Mutating a minibinder against the replication terminator protein

The target was the replication terminator protein from the Terrabacteria group.

Target sequence: MGLDIKALARGALEEKFDIEVDKVINNIMDPNTSFKQKRKVTITLEFTPKDEQRDFVDVLVNATSIVAPYGPIKTAIIIGKENGEYAAEEINRGQIPGQTSLEDNDKVIQMNKEAN

Starting binder: SKITITKEQQLKIGGRPISVTAKQTIYDDGSLKIKYTFKFDGDDDDDYEEDEELAEELIDRFLDKLN

This is the structural model for those sequences.
Amino acid sequence: MGLDIKALARGALEEKFDIEVDKVINNIMDPNTSFKQKRKVTITLEFTPKDEQRDFVDVLVNATSIVAPYGPIKTAIIIGKENGEYAAEEINRGQIPGQTSLEDNDKVIQMNKEAN
Amino acid sequence: SKITITKEQQLKIGGRPISVTAKQTIYDDGSLKIKYTFKFDGDDDDDYEEDEELAEELIDRFLDKLN
Repeated sequence: MGLDIKALARGALEEKFDIEVDKVINNIMDPNTSFKQKRKVTITLEFTPKDEQRDFVDVLVNATSIVAPYGPIKTAIIIGKENGEYAAEEINRGQIPGQTSLEDNDKVIQMNKEAN
Repeated sequence: SKITITKEQQLKIGGRPISVTAKQTIYDDGSLKIKYTFKFDGDDDDDYEEDEELAEELIDRFLDKLN
């Protein structure tokens, strides 16, 4: 029959497939994702006749992928109380915001008073 | 109503097994849907250094099968 699926839609099927496979490979190689989960690429071809004569057929081509999610991000905050109000700041390793001196290399974490 | 046929096979690309599932659905309006699903194992081999080569090989073999 002469229909060239590889060249279908001016190569759009091949291009879509390539994009989705690259996403899967990059996801597999990304250390922030689980190496144990399976990844998937799905190619869908839909052929729909336009009428009962079936001499015109609409063709839809699509490619999708399912990859492993990014792992959770972990960080830490410190919560203190100043002038009766709570304040929070993310901990930058080696620096504590507040009333402490950084020049002494000593770090002091000030905790809230539980005076409610 | 619709008629669905499902077949599964294994492919080897660069020595790695890839599971392929083909699902063909024929609908009452005469539409045909073909769905290929490729499943990649991520736990069996650490030789992913050639992953770009794997992607190119998979694409070539799949497109050749479609023709």

Every structure and change in binding described here was predicted by computer, not measured.

The first candidate carried Tyr36→His in the binder's third strand, where the tyrosine's backbone hydrogen-bonded to that of target Ile43. It ranked worse than the starting design. No reliable pose emerged, so the contacts could not explain why.

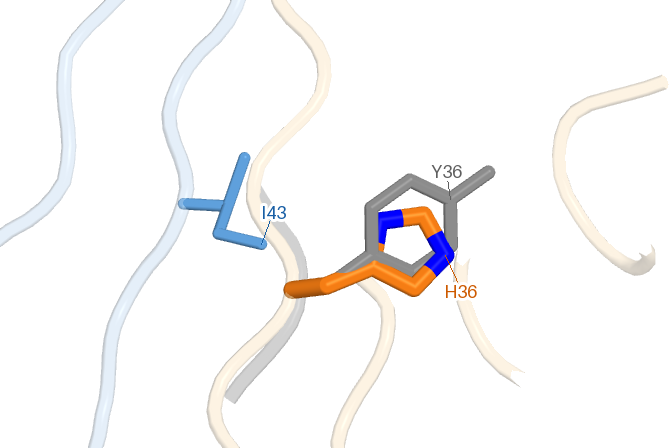
Tyr36→His beside target Ile43, with the old side chain gray, the new one orange and the target blue. Dashes in these pictures mark polar contacts in a single prediction; a bond that most other predictions lack is treated as absent in the text.

Leu32→Ile changed a strand residue that paired with the backbone of target Phe47 and also packed against it. The ranking hardly moved. Isoleucine kept the backbone bond but lost the packing, and binder Asp41 lost its salt bridge to target Lys38, suggesting that neither lost contact was essential.

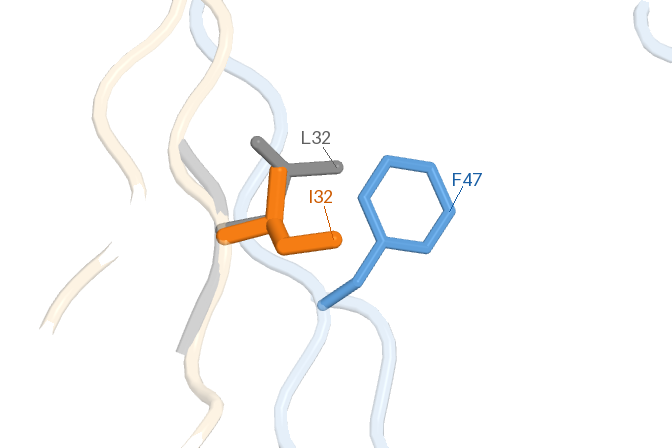
Leu32→Ile beside target Phe47.

Phe38→Tyr came with Asn67→Lys. Strand residue Phe38 lay against target Phe17 and Val41 and paired with the Val41 backbone, while terminal Asn67 only grazed target Leu3 through Lys6. The pair underperformed in silico and gave no dependable pose. A hydroxyl may be unwelcome among those nonpolar groups, but either mutation could have been responsible.

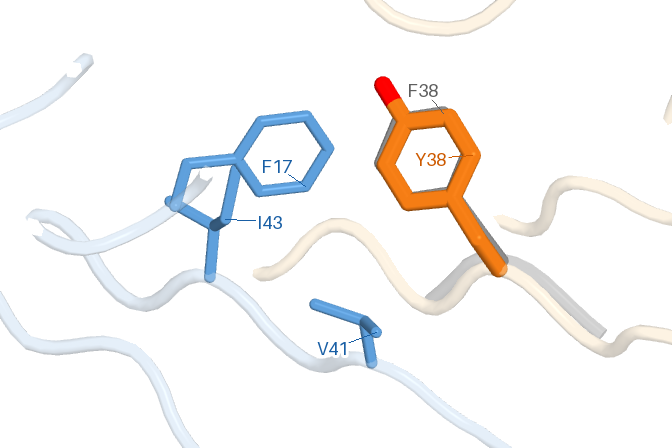
Phe38→Tyr with target Phe17, Val41 and Ile43.

Leu32→Asp and Asn67→Arg replaced the leucine on target Phe47 and the same lightly engaged terminus. This candidate scored below the starting design, and its placement was uncertain. A carboxylate beside a phenyl ring was a plausible cost, though the arginine's effect could not be separated.

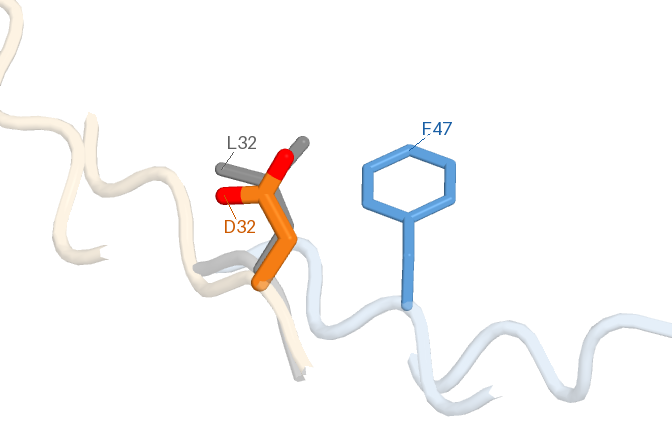
Leu32→Asp beside target Phe47.

Phe38→Asn, on its own, removed the ring that met target Phe17 and Val41. It was predicted to diminish binding sharply. There was no trustworthy pose to inspect, but a small polar amide probably made a poor cover for this hydrophobic patch.

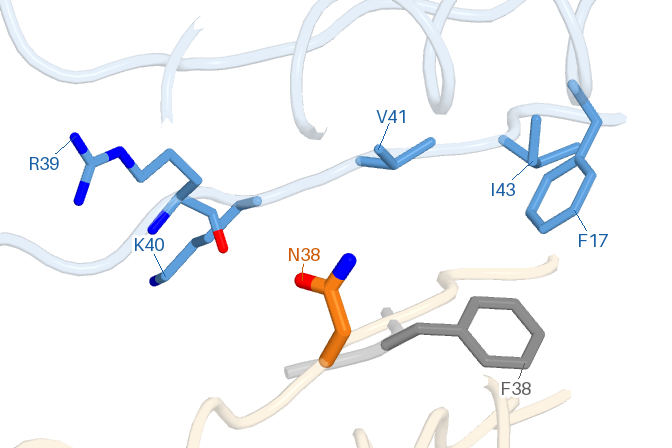
Phe38→Asn with target Phe17, Val41 and Ile43.

Phe38→Asn was then combined with Ile59→Tyr, at a helix position touching target Phe17 and Asp18. The combination ranked far worse than the starting design, again without a reliable pose. Since Asn38 alone had caused a large drop, this said little about Tyr59 except that it provided no rescue.

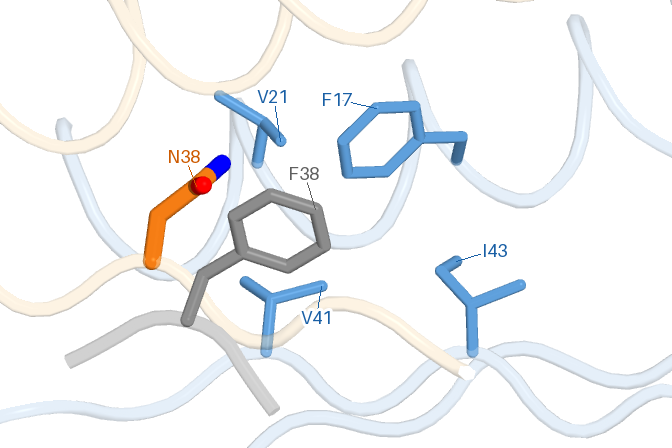
Phe38→Asn overlaid on the earlier design's pose, with target Phe17, Val21, Val41 and Ile43.

Ser31→Thr altered a strand residue that touched and hydrogen-bonded to target Thr48. Predicted binding was essentially unchanged, so the starting design remained the current lead. Threonine preserved both interactions, as might be expected of another small hydroxyl residue, and its added contact with target Glu46 brought no evident benefit.

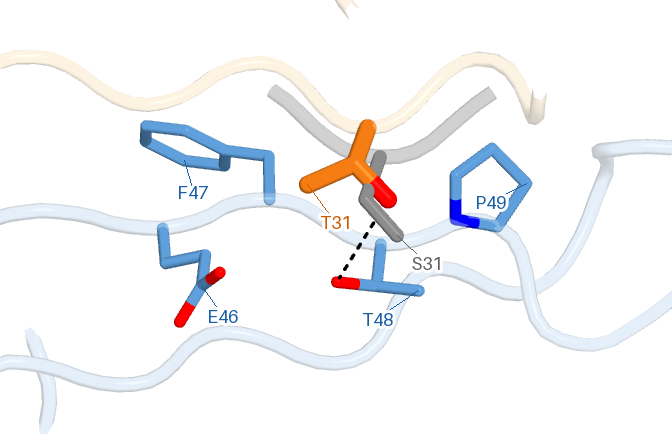
Ser31→Thr with target Glu46, Phe47, Thr48 and Pro49.

Leu54→Phe changed a helix residue that only just reached target Ile25. It outperformed the starting design in silico and became the current lead. The ring now rested on Ile25, and binder Tyr36 gained packing against target Ile43. The larger hydrophobic side chain probably closed a gap that leucine had left.

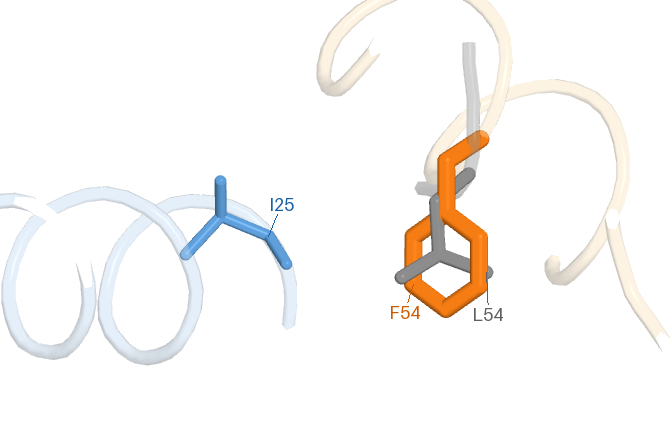
Leu54→Phe beside target Ile25.

Phe38→Leu and Lys39→Val followed, replacing the ring on target Phe17 and Val41 and a lysine lying against target Lys40. Together they were predicted to boost binding, and both were carried forward. Leu38 retained the Phe17 contact and the backbone bond to Val41, though not the Val41 packing. Val39 touched target Lys38 and Lys40, and binder Leu63 reached Phe17. Leucine presumably kept the patch suitably nonpolar, while valine suits a strand and removed a positive charge near two target lysines. Neither mutation was tested alone.

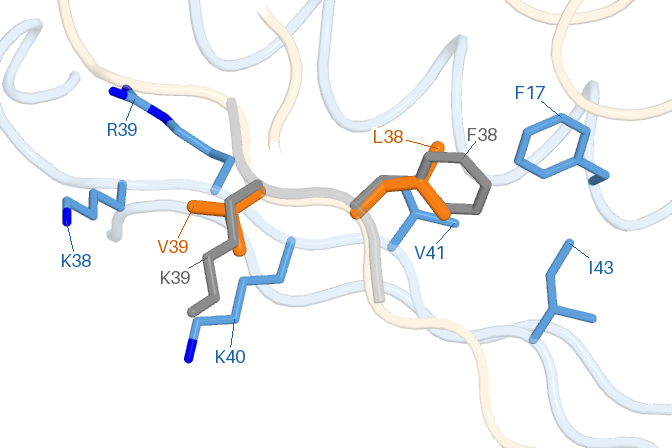
Phe38→Leu and Lys39→Val with target Phe17, Lys38, Lys40 and Val41.

Phe54→Leu and Asn67→Met exchanged the ring on target Ile25 and a terminal asparagine that by now hydrogen-bonded to target Asp4 and the backbone of Ile5 and Lys6. The candidate ranked worse than the current lead. Leu54 made no lasting contact, and Met67 lay along target Gly2 through Ile5 without those hydrogen bonds. Packing also shifted elsewhere, with binder Phe62 leaving target Phe17. Undoing the earlier gain at position 54 likely contributed, and the missing bonds may have too.

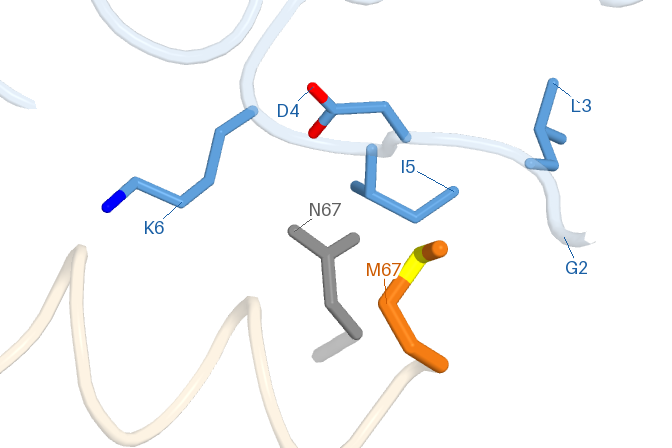
Asn67→Met with target Gly2 through Lys6.

Ile59→Val and Asp64→Thr both fell in the helix, where Ile59 contacted target Phe17, Asp18 and Val21, and Asp64 formed a salt bridge with target Lys6. The result was about level with the current lead, and neither was kept. Val59 held the same partners and added target Glu14. Thr64 only brushed Lys6, but binder Asp60 took over the salt bridge, which may have compensated.

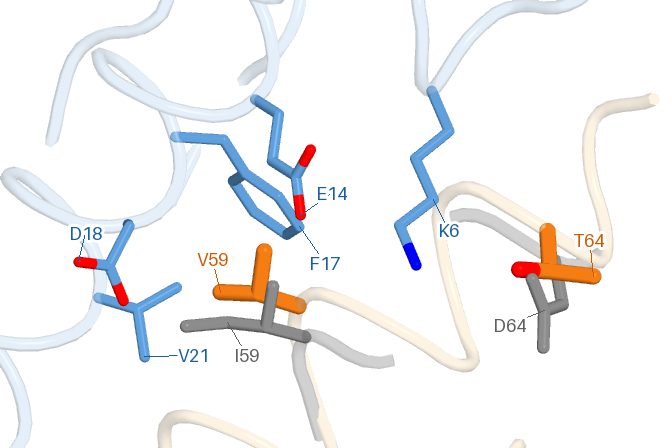
Ile59→Val and Asp64→Thr with target Lys6, Glu14, Phe17, Asp18 and Val21.

Asp45→Leu and Asp46→His replaced two residues in the binder's acidic loop, neither with a consistent target contact. This candidate scored above the current lead and took its place. Leu45 settled on target Ile28, which binder Tyr48 released, and His46 met target Phe35. Salt bridges also appeared from binder Asp43 to target Lys36 and from binder Asp60 to target Lys6. The loop probably gained by covering nonpolar surface that aspartates suited poorly, although each mutation's share was unknown.

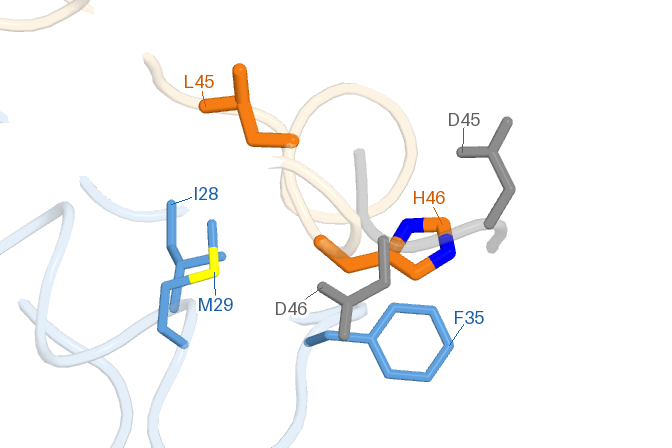
Asp45→Leu and Asp46→His with target Ile28, Met29 and Phe35.

Leu32→His and Asp64→Trp changed the binder's partners for target Phe47 and Lys6, respectively. They were predicted to diminish binding. His32 kept both the backbone bond and the packing, whereas Trp64 found no stable partner. The lost salt bridge was a doubtful explanation, since Thr64 had been tolerated. A more polar residue at 32 or an unengaged bulky ring at 64 might have been the cost.

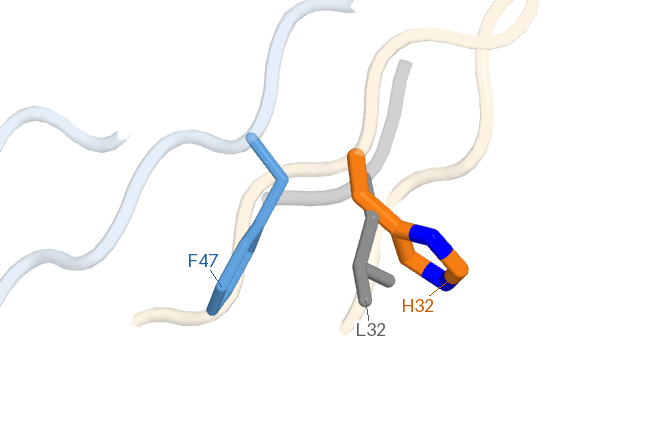
Leu32→His beside target Phe47.

Tyr48→Val changed a loop residue that now only skimmed target Met29. It ranked better and became the current lead. Valine packed against Met29, perhaps because a compact side chain fitted more easily once binder Leu45 occupied target Ile28. The gain came even though binder Asp64 lost its salt bridge to target Lys6.

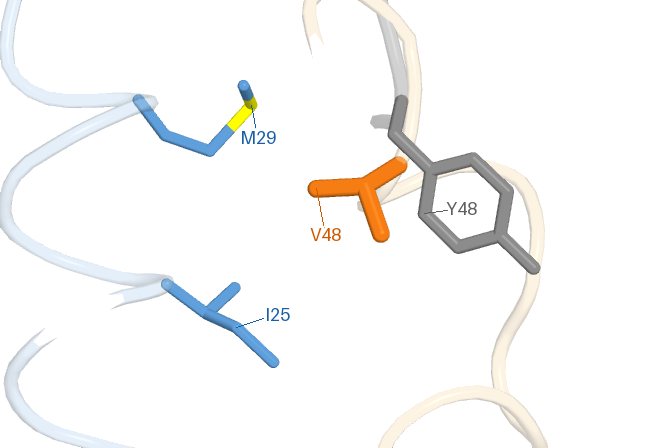
Tyr48→Val with target Ile25 and Met29.

Phe62→Tyr added a hydroxyl to a helix ring seated against target Phe17 and Ile43. It scored far below the current lead. Tyr62 held no persistent target contact, suggesting that this hydrophobic site could not accommodate the added polarity or length.

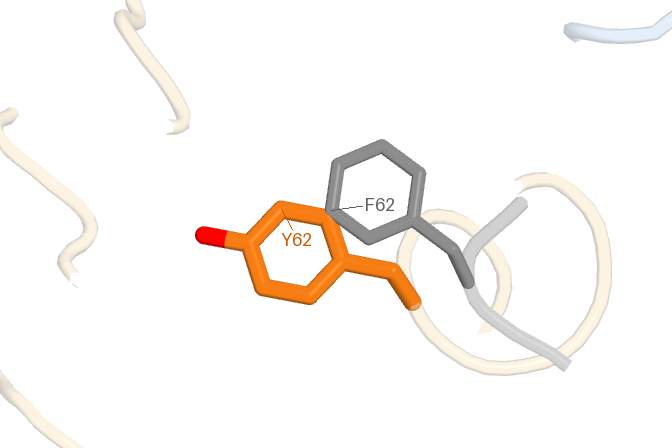
Phe62→Tyr with the old binder overlaid on the new pose and no target residue near enough to draw.

Ser31→Thr was paired with Ala55→Arg. In the current lead, Ser31 made only glancing contact with target Phe47 through Pro49, as did helix residue Ala55 with target Val21, Asp22 and Ile25. The ranking stayed about the same, and the pair was not adopted. Arg55 formed salt bridges with target Asp18 and Asp22 and leaned on Val21, while Thr31 touched target Glu46 and binder Lys33 lost that contact. The cost of stripping water from the charges may have offset the new bridges.

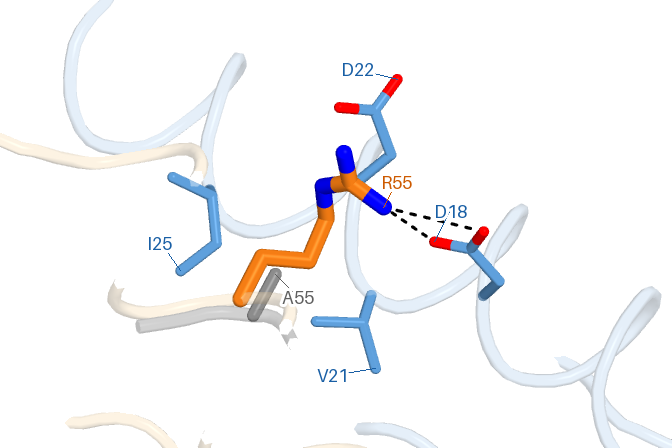
Ala55→Arg with target Asp18, Val21, Asp22 and Ile25.

The best design overall carried Phe38→Leu, Lys39→Val, Asp45→Leu, Asp46→His, Tyr48→Val and Leu54→Phe. It ranked far better than the start, with a confidently predicted interface.

Final binder: SKITITKEQQLKIGGRPISVTAKQTIYDDGSLKIKYTLVFDGDDLHDVEEDEEFAEELIDRFLDKLN

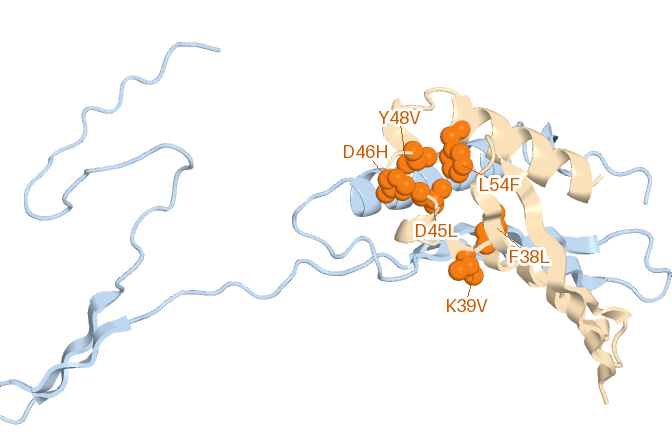
The final complex, with the target pale blue, the binder pale orange and the mutated side chains as orange spheres.

The predictions favored a binder that paired a strand with the target's own, joining the backbones of binder positions 32, 34, 36, 38 and 40 to target Phe47, Leu45, Ile43, Val41 and Arg39. Alongside it, they favored nonpolar cover for target Phe17 from binder Leu38, Ile59, Phe62 and Leu63. The gains accompanied hydrophobic contacts farther along the target helix, with binder Phe54 on Ile25, Leu45 on Ile28 and a compact Val48 on Met29, as well as an uncharged Val39 beside the target's lysines. The best design also kept binder Asn67 hydrogen-bonded to target Asp4 and an acidic side chain near target Lys6.

The clearest things to avoid were polar groups at binder positions 38 and 62, followed by histidine at 36 and, less certainly, polar residues at 32. Extra salt bridges did not reliably help, and the predictions more consistently favored hydrophobic side chains sized to fit the target's nonpolar surface.